# Design review: a nanobody against a PemK domain-containing protein

Target, a PemK domain-containing protein: MAVFSKLSTALRNLLAPRRTNAPRQDKAHPRNAESVTREVDPSTIRDIQISYSPFADGRADAGEIVWTWVPYEEDDGRGKDRPVLVVARASANRVYAVKLTSRSHIGDRNYQPIGSGAWDSQRRPSWVDLDQMYSVHDDGLRREASALEPQRFADVAKSLQRRYGWGIDM

Starting nanobody, numbered sequentially rather than by an antibody scheme: EVQLVESGGGLVQPGGSLRLSCAASDYLDSNSIMGWYRQAPGKGREFVAAIYFDVRTKYADSVKGRFTISRDNSKNTVYLQMNSLRAEDTAVYYCAALVFRGGSRLYWGQGTQVTVSS

All structures and binding outcomes here were predicted by computation, and none was measured.

## 1. Position 52

Tyr52→Asp underperformed the starting design by a wide margin in silico. This CDR2 tyrosine had rested against target Ser53 and hydrogen-bonded to the backbone of target Pro54. The mutant could not be placed reliably, but a short carboxylate probably replaced neither the ring's surface nor its hydroxyl donor. The starting design remained the incumbent.

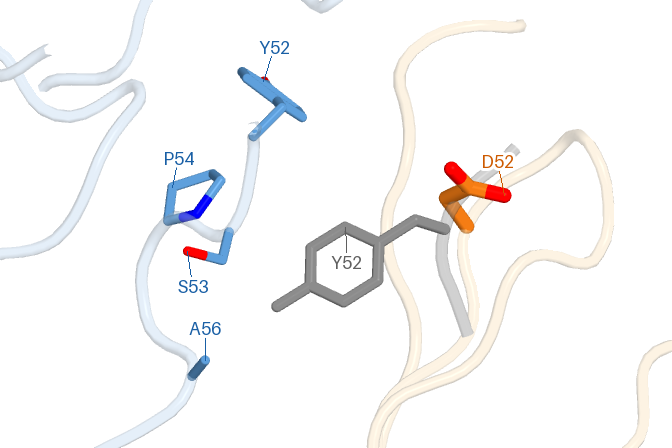
Tyr52→Asp overlaid on the earlier pose, with the old side chain gray, the new one orange and target Tyr52, Ser53, Pro54 and Ala56 blue. Each close-up shows one of several predicted models, with close polar atoms joined by dashes; some don't hold up in repeat predictions, and the text doesn't count them.

## 2. Positions 52, 58 and 100

In silico, Tyr52→Met/Lys58→Arg/Phe100→Trp underperformed the incumbent and was dropped. Phe100 in CDR3 had lain along target Ala147 through Pro150, while binder Lys58 only grazed the target. No dependable pose emerged, so methionine's missing hydroxyl and tryptophan's bulk were only candidate explanations.

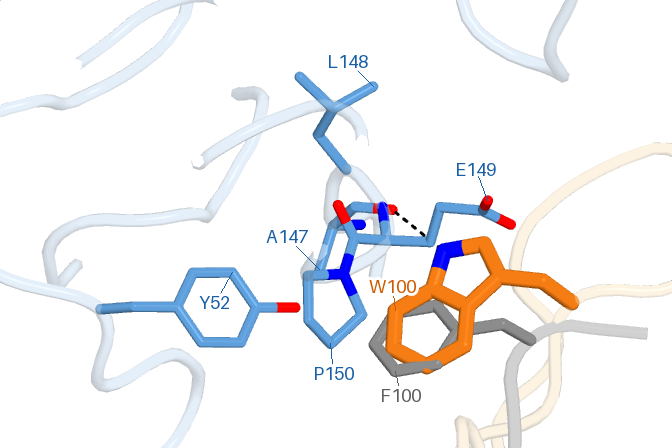
Phe100→Trp beside target Tyr52 and Ala147 through Pro150.

## 3. Positions 53, 56 and 102

Phe53→Leu/Arg56→Phe/Gly102→Arg outperformed the incumbent in silico and replaced it. In CDR2, Phe53 had touched target Tyr52 and Pro150, whereas Leu53 met Pro150 and Gln151. Binder position 56 exchanged a hydrogen bond to the backbone of target Tyr52 for contact with target Met170, whose nonpolar side chain suits an aromatic partner. In CDR3, Gly102's backbone hydrogen bond to target Arg123 gave way to a glancing contact.

The nanobody also shifted. In CDR1, Asn31 gained contact with target Glu149 and a hydrogen bond to the Gln151 backbone, and Ile33 reached target Pro150. Binder Tyr52 left target Ser53 and Pro54 for target Tyr52, Pro150 and Met170. A better nonpolar fit may have driven the gain, but no single mutation could be credited.

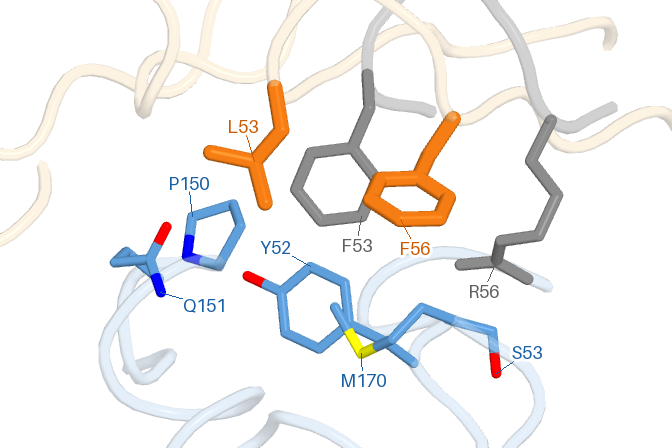
Phe53→Leu/Arg56→Phe with target Tyr52, Pro150, Gln151 and Met170.

## 4. Positions 52, 53 and 106

The mutant Tyr52→Phe/Leu53→Ile/Leu106→Val greatly underperformed in silico and was set aside. Phenylalanine lacked the hydroxyl that presumably bonded binder Tyr52 to the backbone of target Tyr52, and valine shortened a CDR3 side chain that had touched target Leu15. Isoleucine changed the shape facing target Pro150. The new pose was too uncertain to separate these effects.

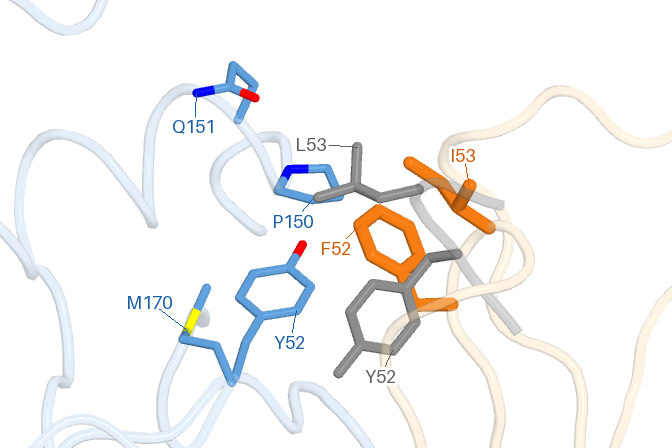
Tyr52→Phe/Leu53→Ile near target Tyr52, Pro150, Gln151 and Met170.

## 5. Positions 52, 58 and 105

The incumbent far outperformed Tyr52→Val/Lys58→Leu/Arg105→Glu in silico. Binder Lys58 had hydrogen-bonded to the target backbone at Tyr52 and Asp169, which a leucine side chain cannot do, and valine removed the ring at binder position 52. Binder Arg105 had no stable partner, making the CDR2 losses the likelier cause, although the mutant's contacts were unresolved.

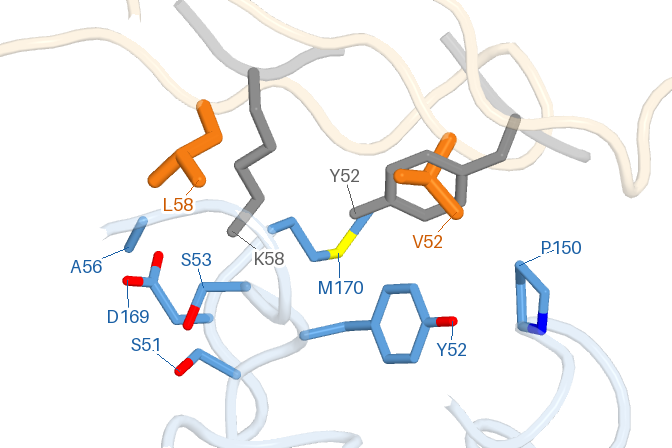
Tyr52→Val/Lys58→Leu among target Tyr52, Pro150, Asp169 and Met170.

## 6. Position 53

Leu53→Ile alone underperformed heavily in silico and was rejected. Leucine had fitted against target Pro150 and Gln151, while its isomer yielded no trustworthy pose. Both are hydrophobic, so isoleucine's branching next to the backbone may have disturbed the fit or the loop. This mutation could also have sufficed to sink mutant 4, leaving the value of binder Tyr52's hydroxyl unsettled.

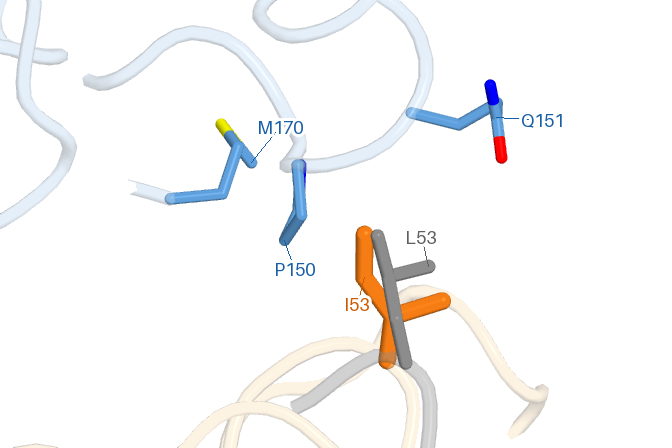
Leu53→Ile overlaid on the earlier pose beside target Pro150, Gln151 and Met170.

## 7. Positions 52, 100 and 106

With Tyr52→Ile/Phe100→Leu/Leu106→Asn, the nanobody underperformed severely in silico, and the incumbent stayed. Two binder rings that had met target Pro150 became smaller aliphatic groups, and the leucine next to target Leu15 became polar. Lost nonpolar contact was a plausible cause, though no firm placement was available to confirm it.

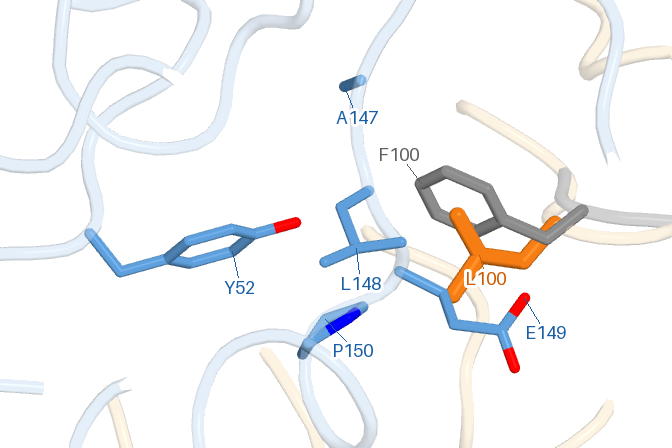
Phe100→Leu on the earlier pose, with target Tyr52 and Ala147 through Pro150.

## 8. Positions 103 and 105

Gly103→Glu/Arg105→Lys outperformed the incumbent in silico, and both CDR3 mutations were carried forward. Gly103 had skimmed target Arg123, and Glu103 made only faint contact with it and target Ala118. Neither residue at binder position 105 engaged the target consistently.

The added contacts came from binder Arg102, which now leaned against target Arg123 and hydrogen-bonded to it through its own backbone. This brought two positive charges close together. The glutamate may have eased their repulsion or steadied the loop, but its effect was not isolated.

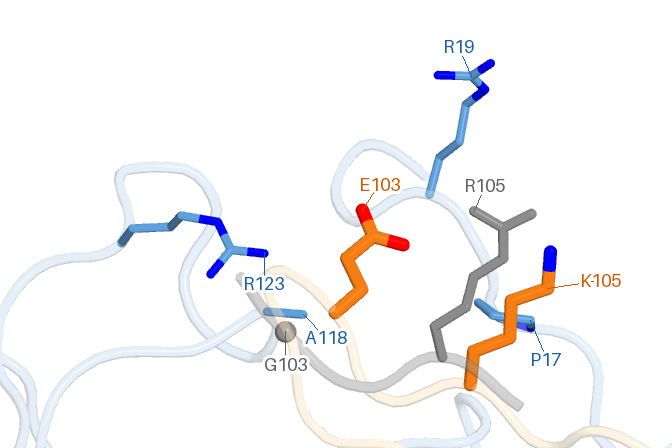
Gly103→Glu/Arg105→Lys with target Pro17, Arg19, Ala118 and Arg123.

## 9. Positions 100 and 103

Phe100→Arg/Glu103→Tyr was discarded after greatly underperforming in silico. It put a flexible cation where a ring had covered target Ala147 through Pro150, and removed the negative charge near target Arg123. Either could have hurt, and the mutant's position on the target remained unclear.

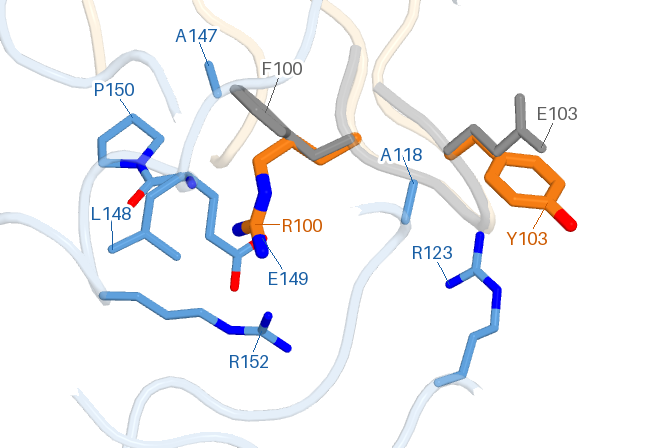
Phe100→Arg/Glu103→Tyr on the earlier pose, near target Arg123, Ala147 through Pro150 and Arg152.

## 10. Positions 52, 53 and 100

In silico, the incumbent outperformed Tyr52→Asn/Leu53→Arg/Phe100→Tyr by a large margin. All three original side chains had contacted target Pro150, and each replacement was more polar. The new contacts could not be read reliably, but polar groups would be expected to gain little from burial against a proline ring.

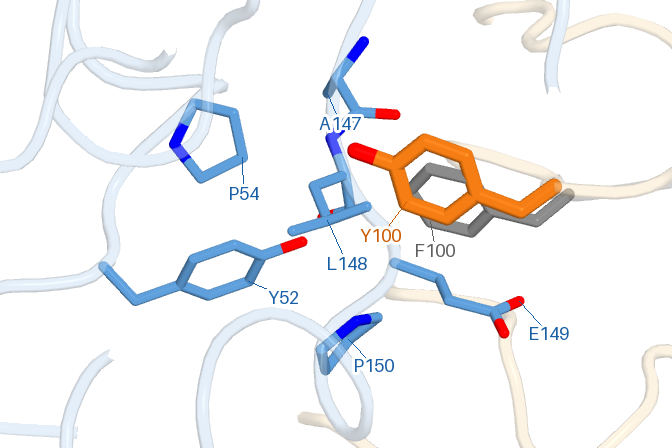
Phe100→Tyr on the earlier pose, with target Tyr52, Pro54 and Ala147 through Pro150.

## 11. Positions 52 and 97

Tyr52→Asp/Ala97→Ile sharply underperformed in silico and was not kept. Aspartate introduced charge where the binder's ring had met target Tyr52, Pro150 and Met170. Ala97 in CDR3 had no persistent target contact, so any effect of enlarging it may have been indirect. No convincing pose was found, though mutant 1 made the aspartate a reasonable suspect.

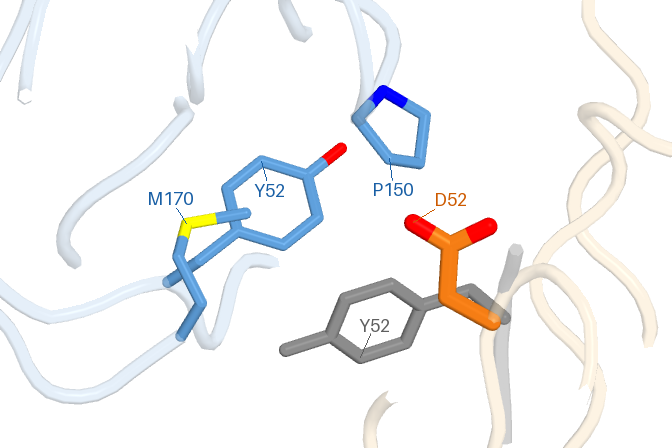
Tyr52→Asp overlaid on the earlier pose among target Tyr52, Pro150 and Met170.

## 12. Positions 50, 52 and 100

The combination Ala50→Ile/Tyr52→Met/Phe100→Leu underperformed by a wide margin in silico, leaving the incumbent in place. Binder Ala50 had just reached target Phe55, so isoleucine might have crowded that ring. Alternatively, hydrophobic chains may have been poor substitutes for the two aromatics around target Pro150. The uncertain pose left both readings open.

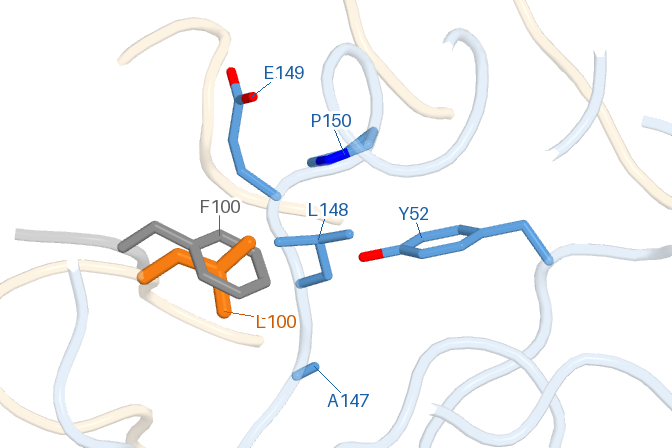
Phe100→Leu next to target Tyr52 and Ala147 through Pro150.

## 13. Positions 31 and 98

Asn31→Ile/Leu98→Lys underperformed severely in silico and went no further. Binder Asn31 had touched target Glu149 and Pro150 and hydrogen-bonded to the Gln151 backbone, a bond unavailable to an isoleucine side chain. In CDR3, lysine brought charge to a position that had rested on target Phe55. Both looked costly, but no reliable structure showed which mattered.

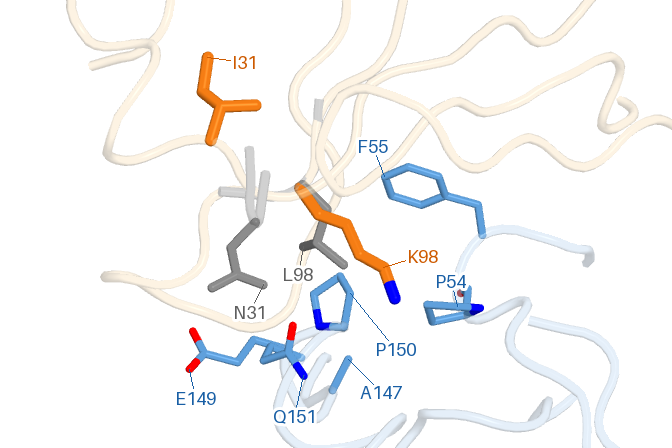
Asn31→Ile/Leu98→Lys on the earlier pose, with target Phe55, Glu149, Pro150 and Gln151.

## 14. Position 106

Leu106→Arg alone outperformed the incumbent in silico and took its place. Leucine had contacted target Leu15, whereas arginine hydrogen-bonded to the backbone of target Pro54, and the pose moved. A long hydrogen-bond donor is well suited to reaching a backbone carbonyl. The gain belonged to this mutation, though it could have come through the new bond, the repositioning or both.

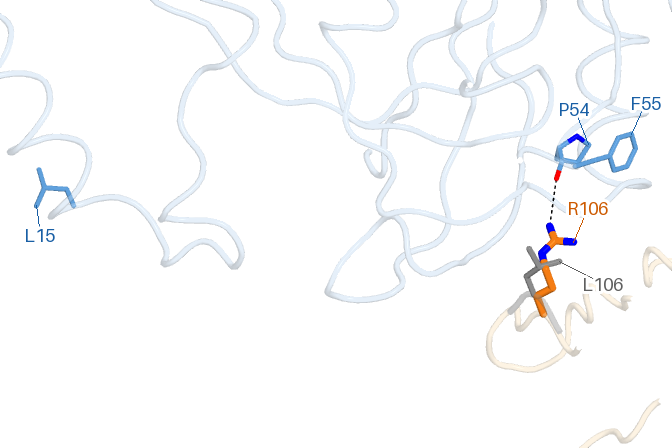
Leu106→Arg with target Leu15, Pro54 and Phe55.

## 15. Positions 31, 104 and 106

Against the incumbent, Asn31→Lys/Ser104→Asp/Arg106→Ile greatly underperformed in silico and was dropped. Isoleucine could not keep the side-chain bond to target Pro54, and lysine may have been too long to preserve the one to target Gln151. Binder Ser104 had held no lasting contact. With the mutant's placement doubtful, these explanations remained inferences.

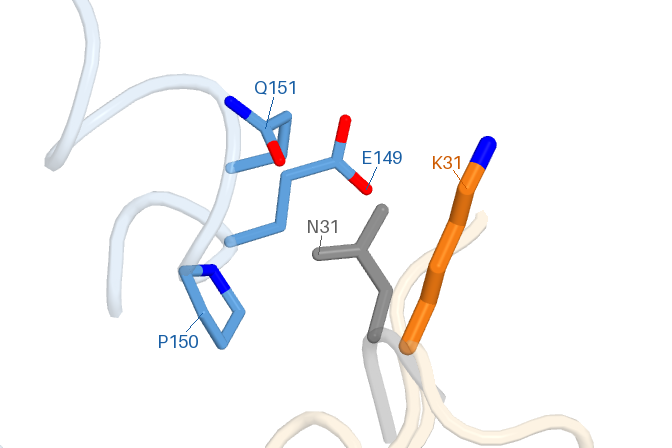
Asn31→Lys overlaid on the earlier pose beside target Glu149, Pro150 and Gln151.

## The best design and what the predictions favored

Mutant 14 was the best overall and far outperformed the starting design in silico, with a confidently predicted interface. It carried Phe53→Leu/Arg56→Phe/Gly102→Arg/Gly103→Glu/Arg105→Lys/Leu106→Arg.

Final sequence: EVQLVESGGGLVQPGGSLRLSCAASDYLDSNSIMGWYRQAPGKGREFVAAIYLDVFTKYADSVKGRFTISRDNSKNTVYLQMNSLRAEDTAVYYCAALVFRRESKRYWGQGTQVTVSS

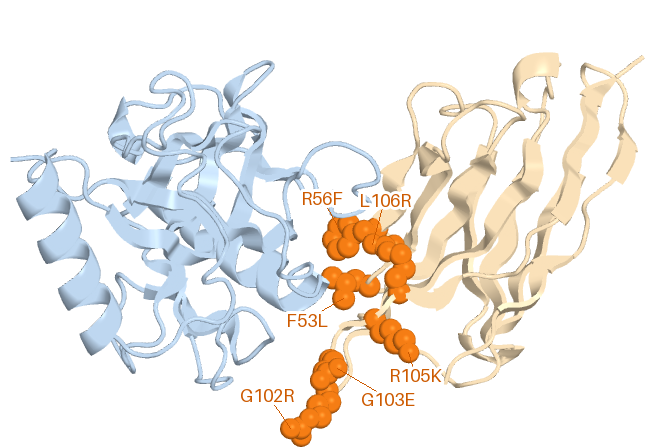
The whole final complex, with the target pale blue, the binder pale orange and side chains that differ from the start as orange spheres.

The predictions favored surrounding target Pro150 with binder Ile33, Tyr52, Leu53 and Phe100, with Phe56 against target Met170. Every mutant that replaced binder Tyr52 or Phe100 underperformed, suggesting that both rings mattered, although only Tyr52→Asp was tested alone. Target Phe55 formed a second focus, meeting binder Ile33, Phe47, the small Ala50, Tyr52 and Lys58.

Around these patches, the favored design used polar residues to bond to the target's backbone: binder Asn31 to Gln151, Tyr37 to Phe55, Lys58 to Tyr52 and Asp169, and Arg106 to Pro54. Of these, only Arg106 was supported by a single mutation. The acidic binder Glu103 formed a salt bridge with target Arg123 in the final model, possibly offsetting the nearby charge of binder Arg102.

The predictions most directly disfavored aspartate at binder position 52 and isoleucine at 53. With less certainty, because the mutations came in groups, they argued against replacing Phe100, adding charge at 53 or 98, enlarging Ala50, or putting aliphatic side chains in place of the hydrogen-bond donors at 31, 58 and 106.